Q: A phenylalanine sits on a loop of the target, a bacterial CoA-binding protein, just ahead of an arginine and a proline. A helical minibinder of 94 residues is modelled against this site.

Target: MPRGNNQKSPSSWSNPGLIREILEESRTVAVVGLSDKTFRPSHDVARFLIEHGYHVVGVNPNVDEILGAICYPTLAEVPEPIDVVCVFRRPEAVDAVVSEVIRLKIPYLWLQIGVVDEAAAQRAHEAGVKVVMNRCMKLELERQ

Starting binder: MTSVERDLLAIYEYFSKNEKRLKIFKEVLKAKSAKEVIEILKKNGLSDDEMEEMIFYLSKYGQYEGHEVLYELAEFYTNTESIEEVIEVVKEND

Computed backbone of the complex, before any changes:
Amino acid sequence: MPRGNNQKSPSSWSNPGLIREILEESRTVAVVGLSDKTFRPSHDVARFLIEHGYHVVGVNPNVDEILGAICYPTLAEVPEPIDVVCVFRRPEAVDAVVSEVIRLKIPYLWLQIGVVDEAAAQRAHEAGVKVVMNRCMKLELERQ
Amino acid sequence: MTSVERDLLAIYEYFSKNEKRLKIFKEVLKAKSAKEVIEILKKNGLSDDEMEEMIFYLSKYGQYEGHEVLYELAEFYTNTESIEEVIEVVKEND
């Protein structure tokens, strides 16, 4: 018996329609693993998103502010609705982020390049979270 | 000019700036793995800060130009917090 269509794994985690939907529908982006180091991908992508009109908040327990974005120690402590969680963490940390995204009822999850955990992505998808994995938000926004 | 085009100009300018960086860039473009890239950088005596800056530009080059080995490096670099961690992750996935 096939599973319900809404709960099936995507054949890839890079559906162009979903990518466009996330980039067009999101205002608030929570960047998990946002770094204050200029030569880090999370910093570069966050700067790009801010420059392109997104409201960025950071998740970094060690810093209060990066690029003018307020940083919170955890995702749960962000005091405003989040549209998309953008993840710059080791693959081993993805499952914990997925649990928070589900609990907080956040609609979109974006796992940056190299941030790959198929089982965690599948779990998020089955819980109704729309997932893009192994893609760069900056590069995808440039392609629009 | 797009942001990608500006980034590419900055990358080429960074590597063409002096003979050492250009030599490293040419050698790195021939590397067969992310591990080999790290080995090339280490043998050229770069400080951790210099390695971080150079890996950042190499990672962007790999993503923008579709260079397979440098894209692999970008995948490791994206989700780490330090040069020591990059070295560890690359070594573990050799």
């Amino acid at each position: 018996m096939p599973r319900g269509n809404n709960q099936k794994s995507p054949s890839s985690w890079s559906n162009p329609g979903l990518i466009r939907e996330i980039l067009e529908e999101s205002r608030t982006v929570a960047v998990v693993g946002l770094s204050d180091k200029t030569f880090r991908p999370s910093h570069d992508v966050a700067r790009f998103l801010i420059e392109h009109g997104y409201h960025v908040v950071g998740v970094n327990p060690n810093v209060d502010e990066i690029l003018g974005a307020i940083c919170y120690p955890t995702l749960a402590e962000v005091p405003e609705p989040i549209d998309v969680v953008c993840v710059f963490r080791r693959p081993e940390a993805v499952d914990a982020v997925v649990s928070e995204v589900i609990r907080l009822k956040i609609p979109y999850l974006w796992l940056q390049i190299g941030v790959v955990d198929e089982a965690a992505a599948q779990r998020a998808h089955e819980a109704g979270v729309k997932v893009v994995m192994n893609r760069c938000m900056k590069l995808e926004l440039e392609r629009q | 000019m797009t942001s990608v085009e500006r980034d590419l100009l900055a990358i080429y300018e960074y590597f063409s700036k002096n003979e050492k960086r250009l030599k490293i860039f040419k050698e790195v473009l021939k590397a067969k793995s992310a591990k080999e890239v790290i080995e090339i950088l280490k043998k050229n005596g770069l400080s951790d800060d210099e390695m971080e800056e150079m890996i950042f530009y190499l990672s962007k080059y790999g993503q923008y130009e579709g260079h397979e080995v440098l894209y692999e490096l970008a995948e490791f670099y994206t989700n780490t917090e330090s040069i020591e961690e990059v070295i560890e992750v690359v070594k573990e996935n050799d």

A: That is the target's Phe39. The binder's fourth helix lies against it, the fifth reaches toward the target's Ile113, and the first approaches its Glu142. Every structure and effect on binding here is a computed estimate, not a measurement. Each mutant is compared with the reference, the best design so far.

Q: Take Asp7 to Asn, Tyr64 to Gln, Tyr77 to Asp and Glu85 to Asp. Asp7 and Tyr64 bond to the target's Lys138, Tyr77 to its Phe39 backbone, and Glu85 to its Arg90. Is the mutant predicted to bind more poorly, as my colleague thinks?

A: Yes, far more poorly. It has no reliable placement on the target, so its contacts cannot be read. Losing two aromatic rings and a charge may be too much at once.

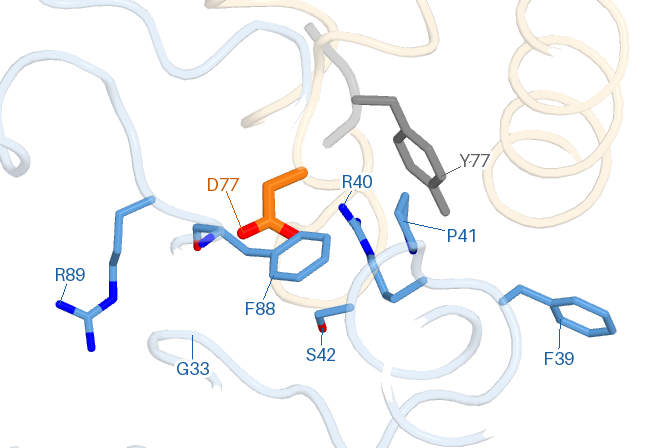
Tyr77 to Asp, overlaid on the earlier pose near the target's Phe39, Arg40 and Pro41, with the old side chain gray, the new one orange and target residues blue. In every panel, a dashed line is a polar contact in that particular model; the discussion ignores those that don't recur across predictions.

Q: Glu53 rests against the target's Phe39. Evaluate Glu53 to Lys: better binder, worse or equivalent?

A: Equivalent, by prediction, so the reference stays. Lysine rests on the same ring, although the binder's Tyr57 loses that contact. The carbon stem probably matters more here than the charge at its tip.

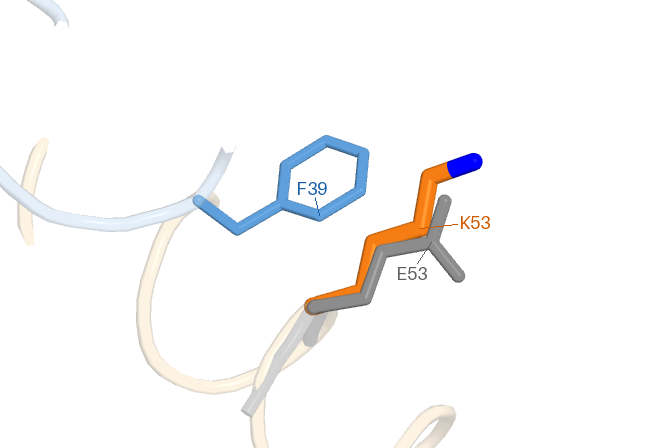
Glu53 to Lys beside the target's Phe39.

Q: Ser82, in a binder loop, grazes the target's Arg40. What does Ser82 to Tyr do to predicted affinity?

A: It lowers it. The tyrosine only brushes the target's Arg90, and the binder's Thr78 gains a hydrogen bond to the target's Ile113 backbone. These contacts do not explain the drop.

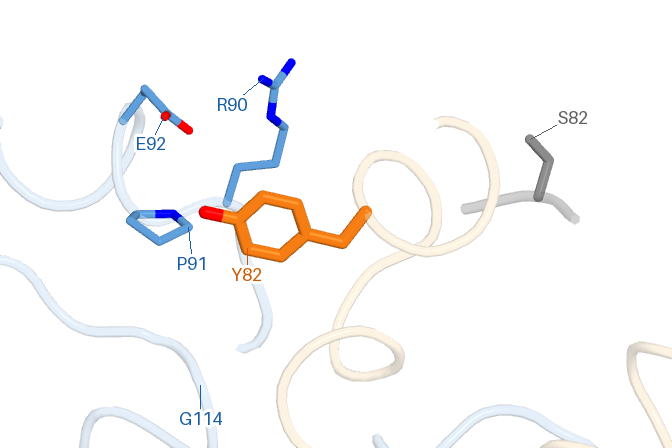
Ser82 to Tyr near the target's Arg90, Pro91 and Glu92, with the old binder overlaid on the new pose.

Q: Consider Tyr57 to Phe, Ala74 to Arg, Glu75 to Asn and Tyr77 to Leu. Both tyrosines contact the target's Phe39, Ala74 skims its Ile113, and Glu75 lies on its Gly114. Is my colleague justified in expecting weaker binding?

A: Yes, it is predicted to be much weaker. Phe57 and Asn75 keep their partners, and Arg74 reaches the target's Pro41 and Ile113. But Leu77 has no hydrogen bond to Phe39, and the binder's Gln63 and Thr78 come off Ile113. Either loss could contribute.

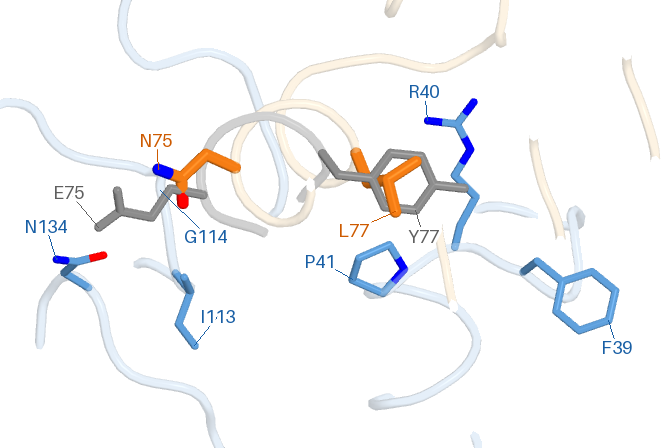
Tyr77 to Leu and Glu75 to Asn near the target's Phe39, Arg40, Pro41 and Gly114.

Q: Evaluate Asp7 to Glu, Glu75 to Asp, Tyr77 to Glu and Val89 to Ala. The old residues meet the target's Lys138, Gly114, Phe39 loop and Arg90, respectively. Better, worse or equivalent?

A: Far worse in the prediction, and the pose shifts. Glu7 keeps its salt bridge but sits near the target's negative Glu142. Glu77 lacks the bond to Phe39, Asp75 makes only glancing contact, and Ala89 falls short of the target. Several small grips seem to loosen together.

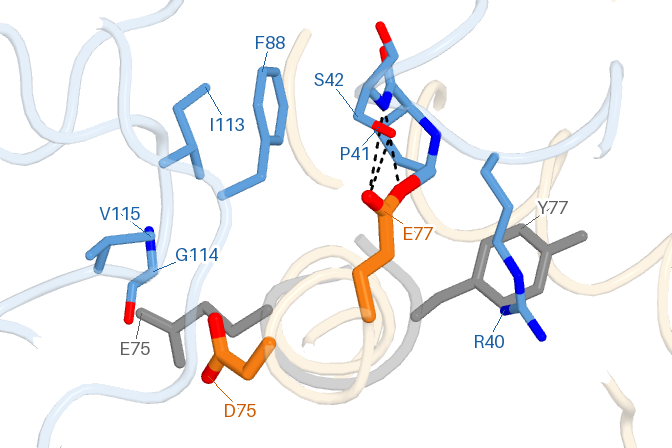
Tyr77 to Glu and Glu75 to Asp near the target's Arg40, Pro41 and Gly114, with the old binder overlaid on the new pose.

Q: Tyr64, on the fourth helix, hydrogen-bonds to the target's Lys138 and leans on its Leu139. What does Tyr64 to Arg do to affinity?

A: It raises predicted affinity, and this mutant becomes the reference. Arg64 forms a salt bridge with the target's Glu142, which the binder's Ser3 now also hydrogen-bonds through its side chain. The long, positive arginine apparently gains more from that acid than it pays for sitting near Lys138.

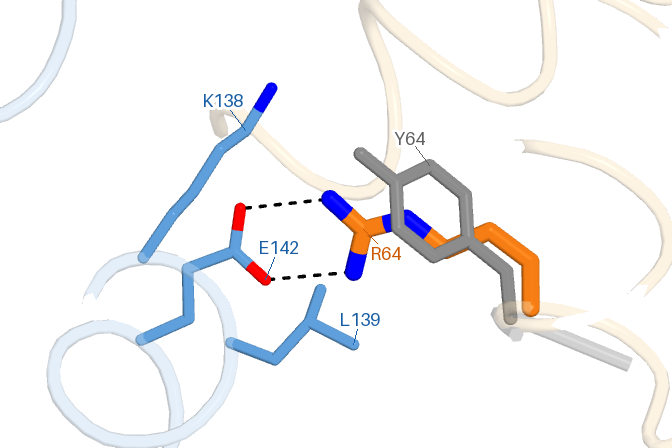
Tyr64 to Arg beside the target's Lys138, Leu139 and Glu142.

Q: Now Phe56 to Tyr, Tyr57 to Val, Glu75 to Ala and Tyr77 to Phe. The three rings sit against the target's Phe39 loop, and Glu75 against its Ile113 and Gly114. My colleague expects poorer binding. Is that the prediction?

A: Yes, by a wide margin. Tyr56 adds a hydrogen bond to the target's Asp44, but Val57 loses contact and Ala75 nearly does. Phe77 still packs, yet has no hydroxyl for the Phe39 backbone. The losses presumably outweigh the new bond.

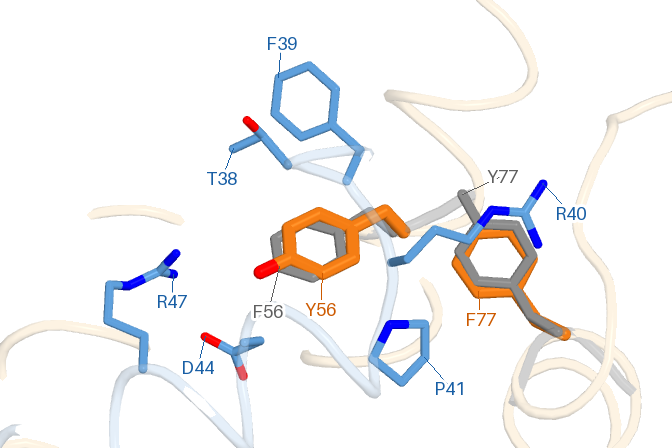
Phe56 to Tyr and Tyr77 to Phe around the target's Phe39, Arg40, Pro41 and Asp44.

Q: Evaluate Lys60 to Asp, Tyr71 to Leu, Glu75 to Leu and Thr78 to Tyr. Lys60 pairs with the target's Asp44. The others touch its Ile113, Tyr71 only lightly, and Thr78 also meets its Pro41 and Phe88.

A: A much worse binder, as modelled. Leu75 keeps its packing and Tyr78 extends to the target's Cys136, but Asp60 and Leu71 make no lasting contact, and the binder's Ser3 comes away. Reversing the charge that paired with Asp44 is a plausible cause, though it is not tested alone.

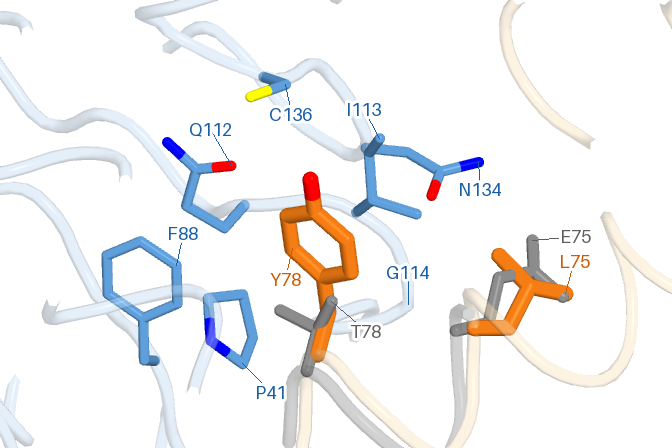
Thr78 to Tyr and Glu75 to Leu among the target's Pro41, Phe88, Ile113 and Cys136.

Q: Arg64 pairs with the target's Glu142, Ser82 grazes its Arg40, and Glu85 and Val89 meet its Arg90. What do Arg64 to Ser, Ser82 to Gln, Glu85 to Asp and Val89 to Asp do to affinity?

A: They lower it sharply in the prediction. Both aspartates form salt bridges with Arg90, and Gln82 stays marginal. Ser64 cannot reach Glu142, which makes that lost pairing the leading suspect.

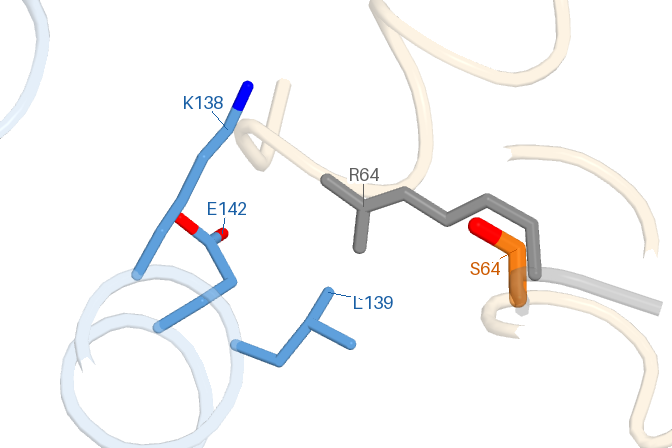
Arg64 to Ser near the target's Lys138, Leu139 and Glu142.

Q: Take Val4 to Ala, Glu53 to Lys, Asn79 to Ala and Val86 to Phe. Val4 brushes the target's Glu142, Glu53 lies on its Phe39, Asn79 hydrogen-bonds to its Arg90 and Gly114, and Val86 has no steady partner. Is binding poorer, as my colleague suspects?

A: No, it is predicted to be stronger, and all four substitutions enter the reference. Ala79 keeps the backbone bond with Arg90 and nestles against the target's Gly114 and Val115, while the binder's Glu81 gains packing on the target's Arg89. Contacts at the other three positions are unchanged. A closer fit at 79 may help, but the credit belongs to the set.

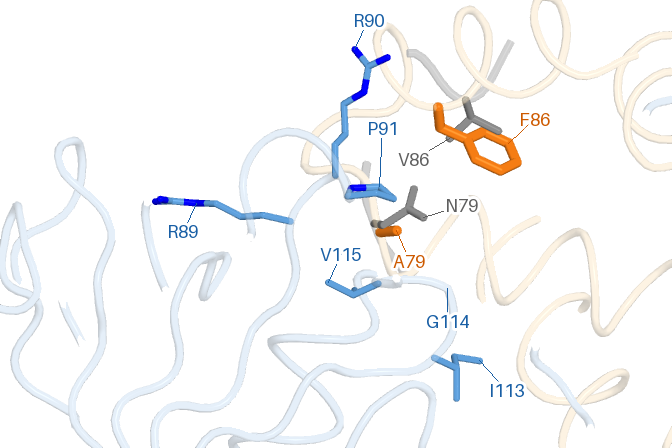
Asn79 to Ala and Val86 to Phe, with the target's Arg90, Gly114 and Val115.

Q: Ser3 touches the target's Phe48 and hydrogen-bonds to its Glu142. Is Ser3 to Asp better, worse or equivalent?

A: Equivalent in predicted binding, so Ser3 stays. Aspartate keeps the Phe48 contact but loses the bond and sits near the target's Glu51 and Glu142. The binder's tip may be exposed enough for water to soften that repulsion.

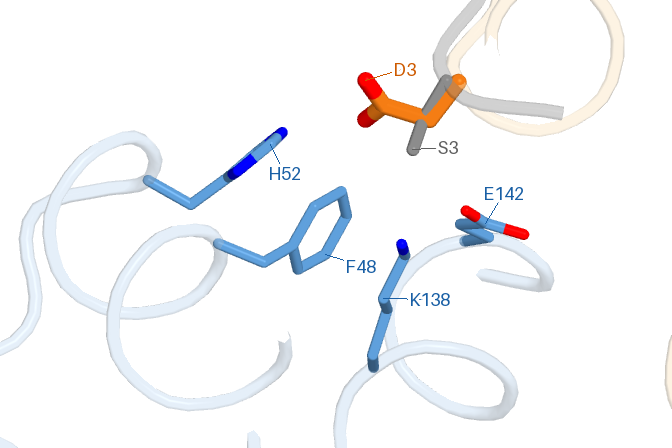
Ser3 to Asp beside the target's Phe48 and Glu142.

Q: What do Ala4 to Met, Glu52 to Leu, Thr78 to Val and Ala79 to Tyr do to affinity? Ala4 skims the target's Glu142, Glu52 pairs with its Lys37 and Arg40, Thr78 sits among its Pro41, Phe88 and Ile113, and Ala79 bonds to its Arg90.

A: They lower predicted affinity. Met4 remains peripheral, Leu52 cannot form salt bridges, and Val78 leaves Pro41. Tyr79 packs along the target's Arg89 to Pro91 without the backbone bond, and the binder's Glu81 loses Arg89. The added hydrophobic surface seems a poor trade for those polar links.

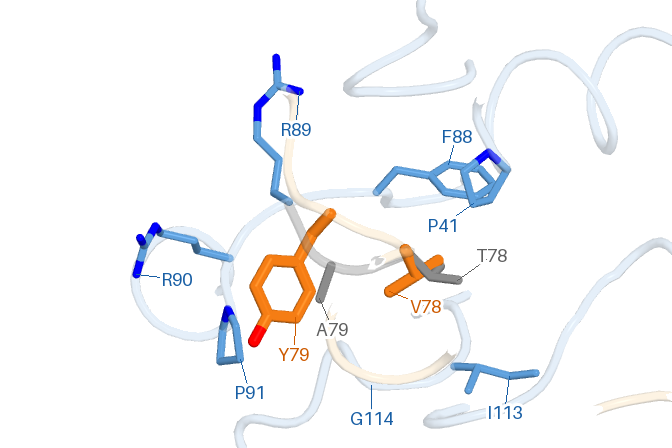
Ala79 to Tyr and Thr78 to Val near the target's Phe88, Arg89, Arg90 and Ile113.

Q: Consider Tyr71 to Ser, Glu75 to Asp, Tyr77 to Trp and Ala79 to Arg. Tyr71 brushes the target's Ile113, Glu75 and Ala79 lie on its Gly114, and Tyr77 grips its Phe39 loop. Does the prediction support my colleague's guess of weaker binding?

A: Yes, far weaker. Yet Trp77 preserves the tyrosine's contacts, and Asp75 and Arg79 still meet Gly114. Ser71 loses touch, the binder's Glu52 parts from the target's Arg40, and the binder's Gln63 leaves Ile113. Tryptophan's bulk might disturb the fit, but the cause is unresolved.

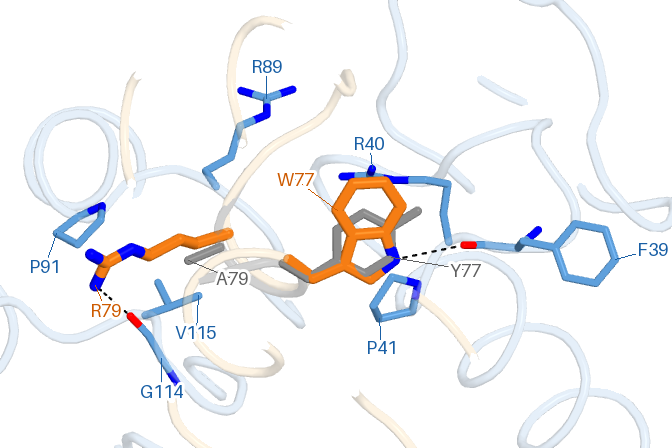
Ala79 to Arg and Tyr77 to Trp near the target's Phe39, Arg40, Pro91 and Gly114.

Q: Evaluate Ala79 to Arg alone. The alanine packs against the target's Gly114 and Val115, with a backbone bond to its Arg90.

A: Equivalent, as computed, and Ala79 stays. Arginine keeps that bond, adds one to the Gly114 backbone and touches the target's Pro91. A flexible side chain appears to fit here, so this substitution alone does not account for the previous drop.

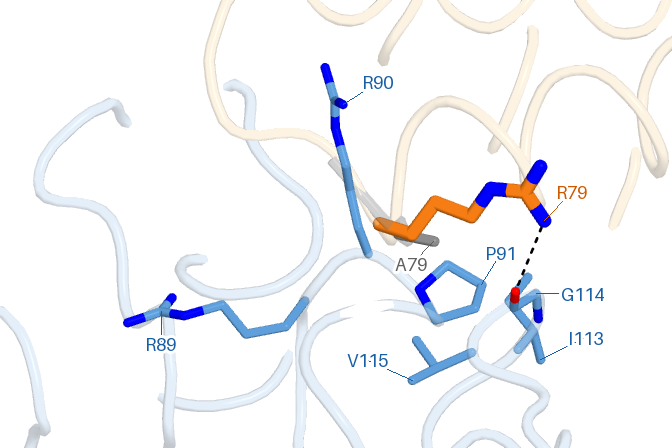
Ala79 to Arg among the target's Arg90, Pro91, Gly114 and Val115.

Q: Tyr57 lies against the target's Phe39. What does Tyr57 to Leu do to affinity?

A: It lowers it in the prediction. Leucine, like valine earlier, fails to hold contact with Phe39, whereas phenylalanine keeps it. An aromatic ring probably supplies the reach and flat face needed.

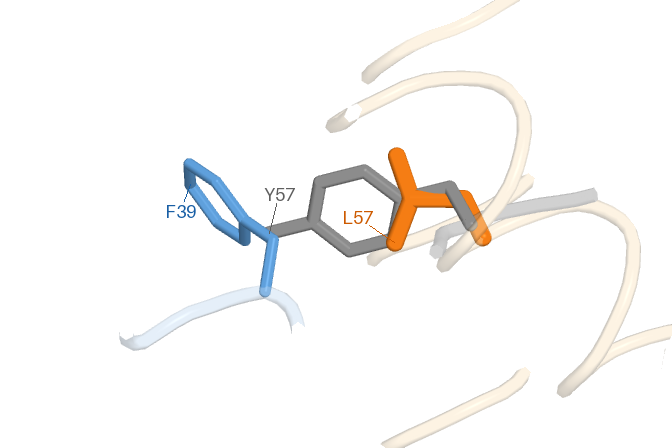
Tyr57 to Leu beside the target's Phe39.

Q: Lys32, in a binder loop, makes no steady contact with the target. Is Lys32 to Phe predicted to bind more poorly, as my colleague believes?

A: No, predicted binding is comparable, and the reference stands. Phe32 is also away from the target, which likely explains the indifference, though the binder's Tyr71 settles onto the target's Ile113.

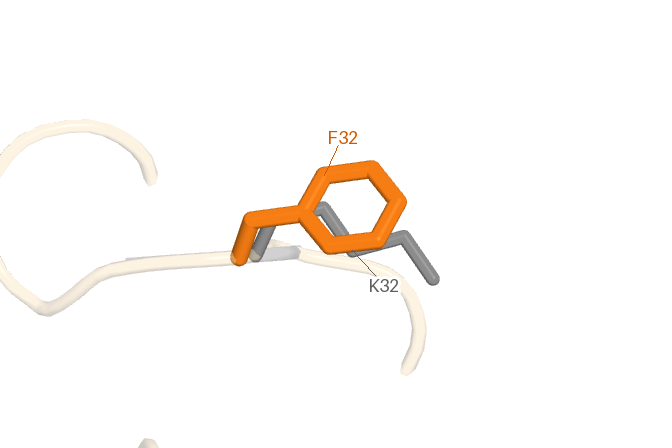
Lys32 to Phe, with no target residue close enough to draw.

Q: Which design comes out best overall?

A: The one carrying Tyr64 to Arg, Val4 to Ala, Glu53 to Lys, Asn79 to Ala and Val86 to Phe. It has a confidently modelled interface and is predicted to bind better than the starting design.

Final binder: MTSAERDLLAIYEYFSKNEKRLKIFKEVLKAKSAKEVIEILKKNGLSDDEMEKMIFYLSKYGQREGHEVLYELAEFYTATESIEEFIEVVKEND

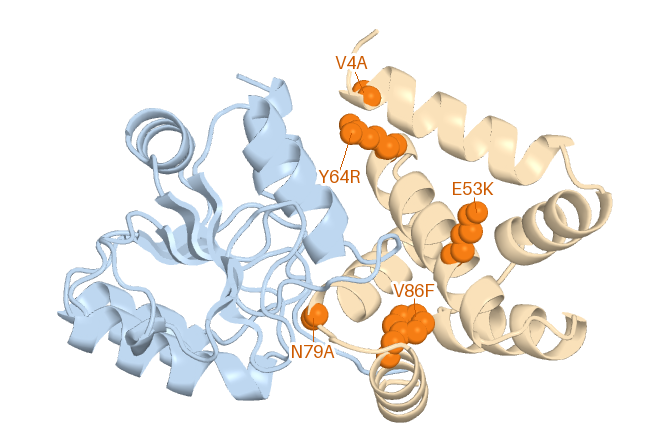
The final complex, with the target pale blue, the binder pale orange and side chains that differ from the start as orange spheres.

Q: What does this target want from a binder?

A: The predictions favor aromatic rings around the target's Phe39, Arg40 and Pro41, supplied by the binder's Phe56, Tyr57 and Tyr77. Every mutant replacing Tyr77 fares far worse, though always with other substitutions. Thr78 packs against the target's Phe88 and Ile113, and position 79 accepts alanine or arginine, both keeping the backbone bond to the target's Arg90.

Around that core, they favor matched charges. The best-supported is the binder's Arg64 with the target's Glu142. The binder's Lys60 meets Asp44, its Asp7 meets Lys138, its Glu52 meets Lys37 and Arg40, and its Glu81, Glu85 and Glu92 meet Arg89 and Arg90.

Binder positions 3, 32 and 53 tolerate the substitutions tried. The predictions argue against an aliphatic residue at 57 or tyrosine at 82 and, less directly, against shortening Arg64, reversing Lys60 or making Glu52 hydrophobic.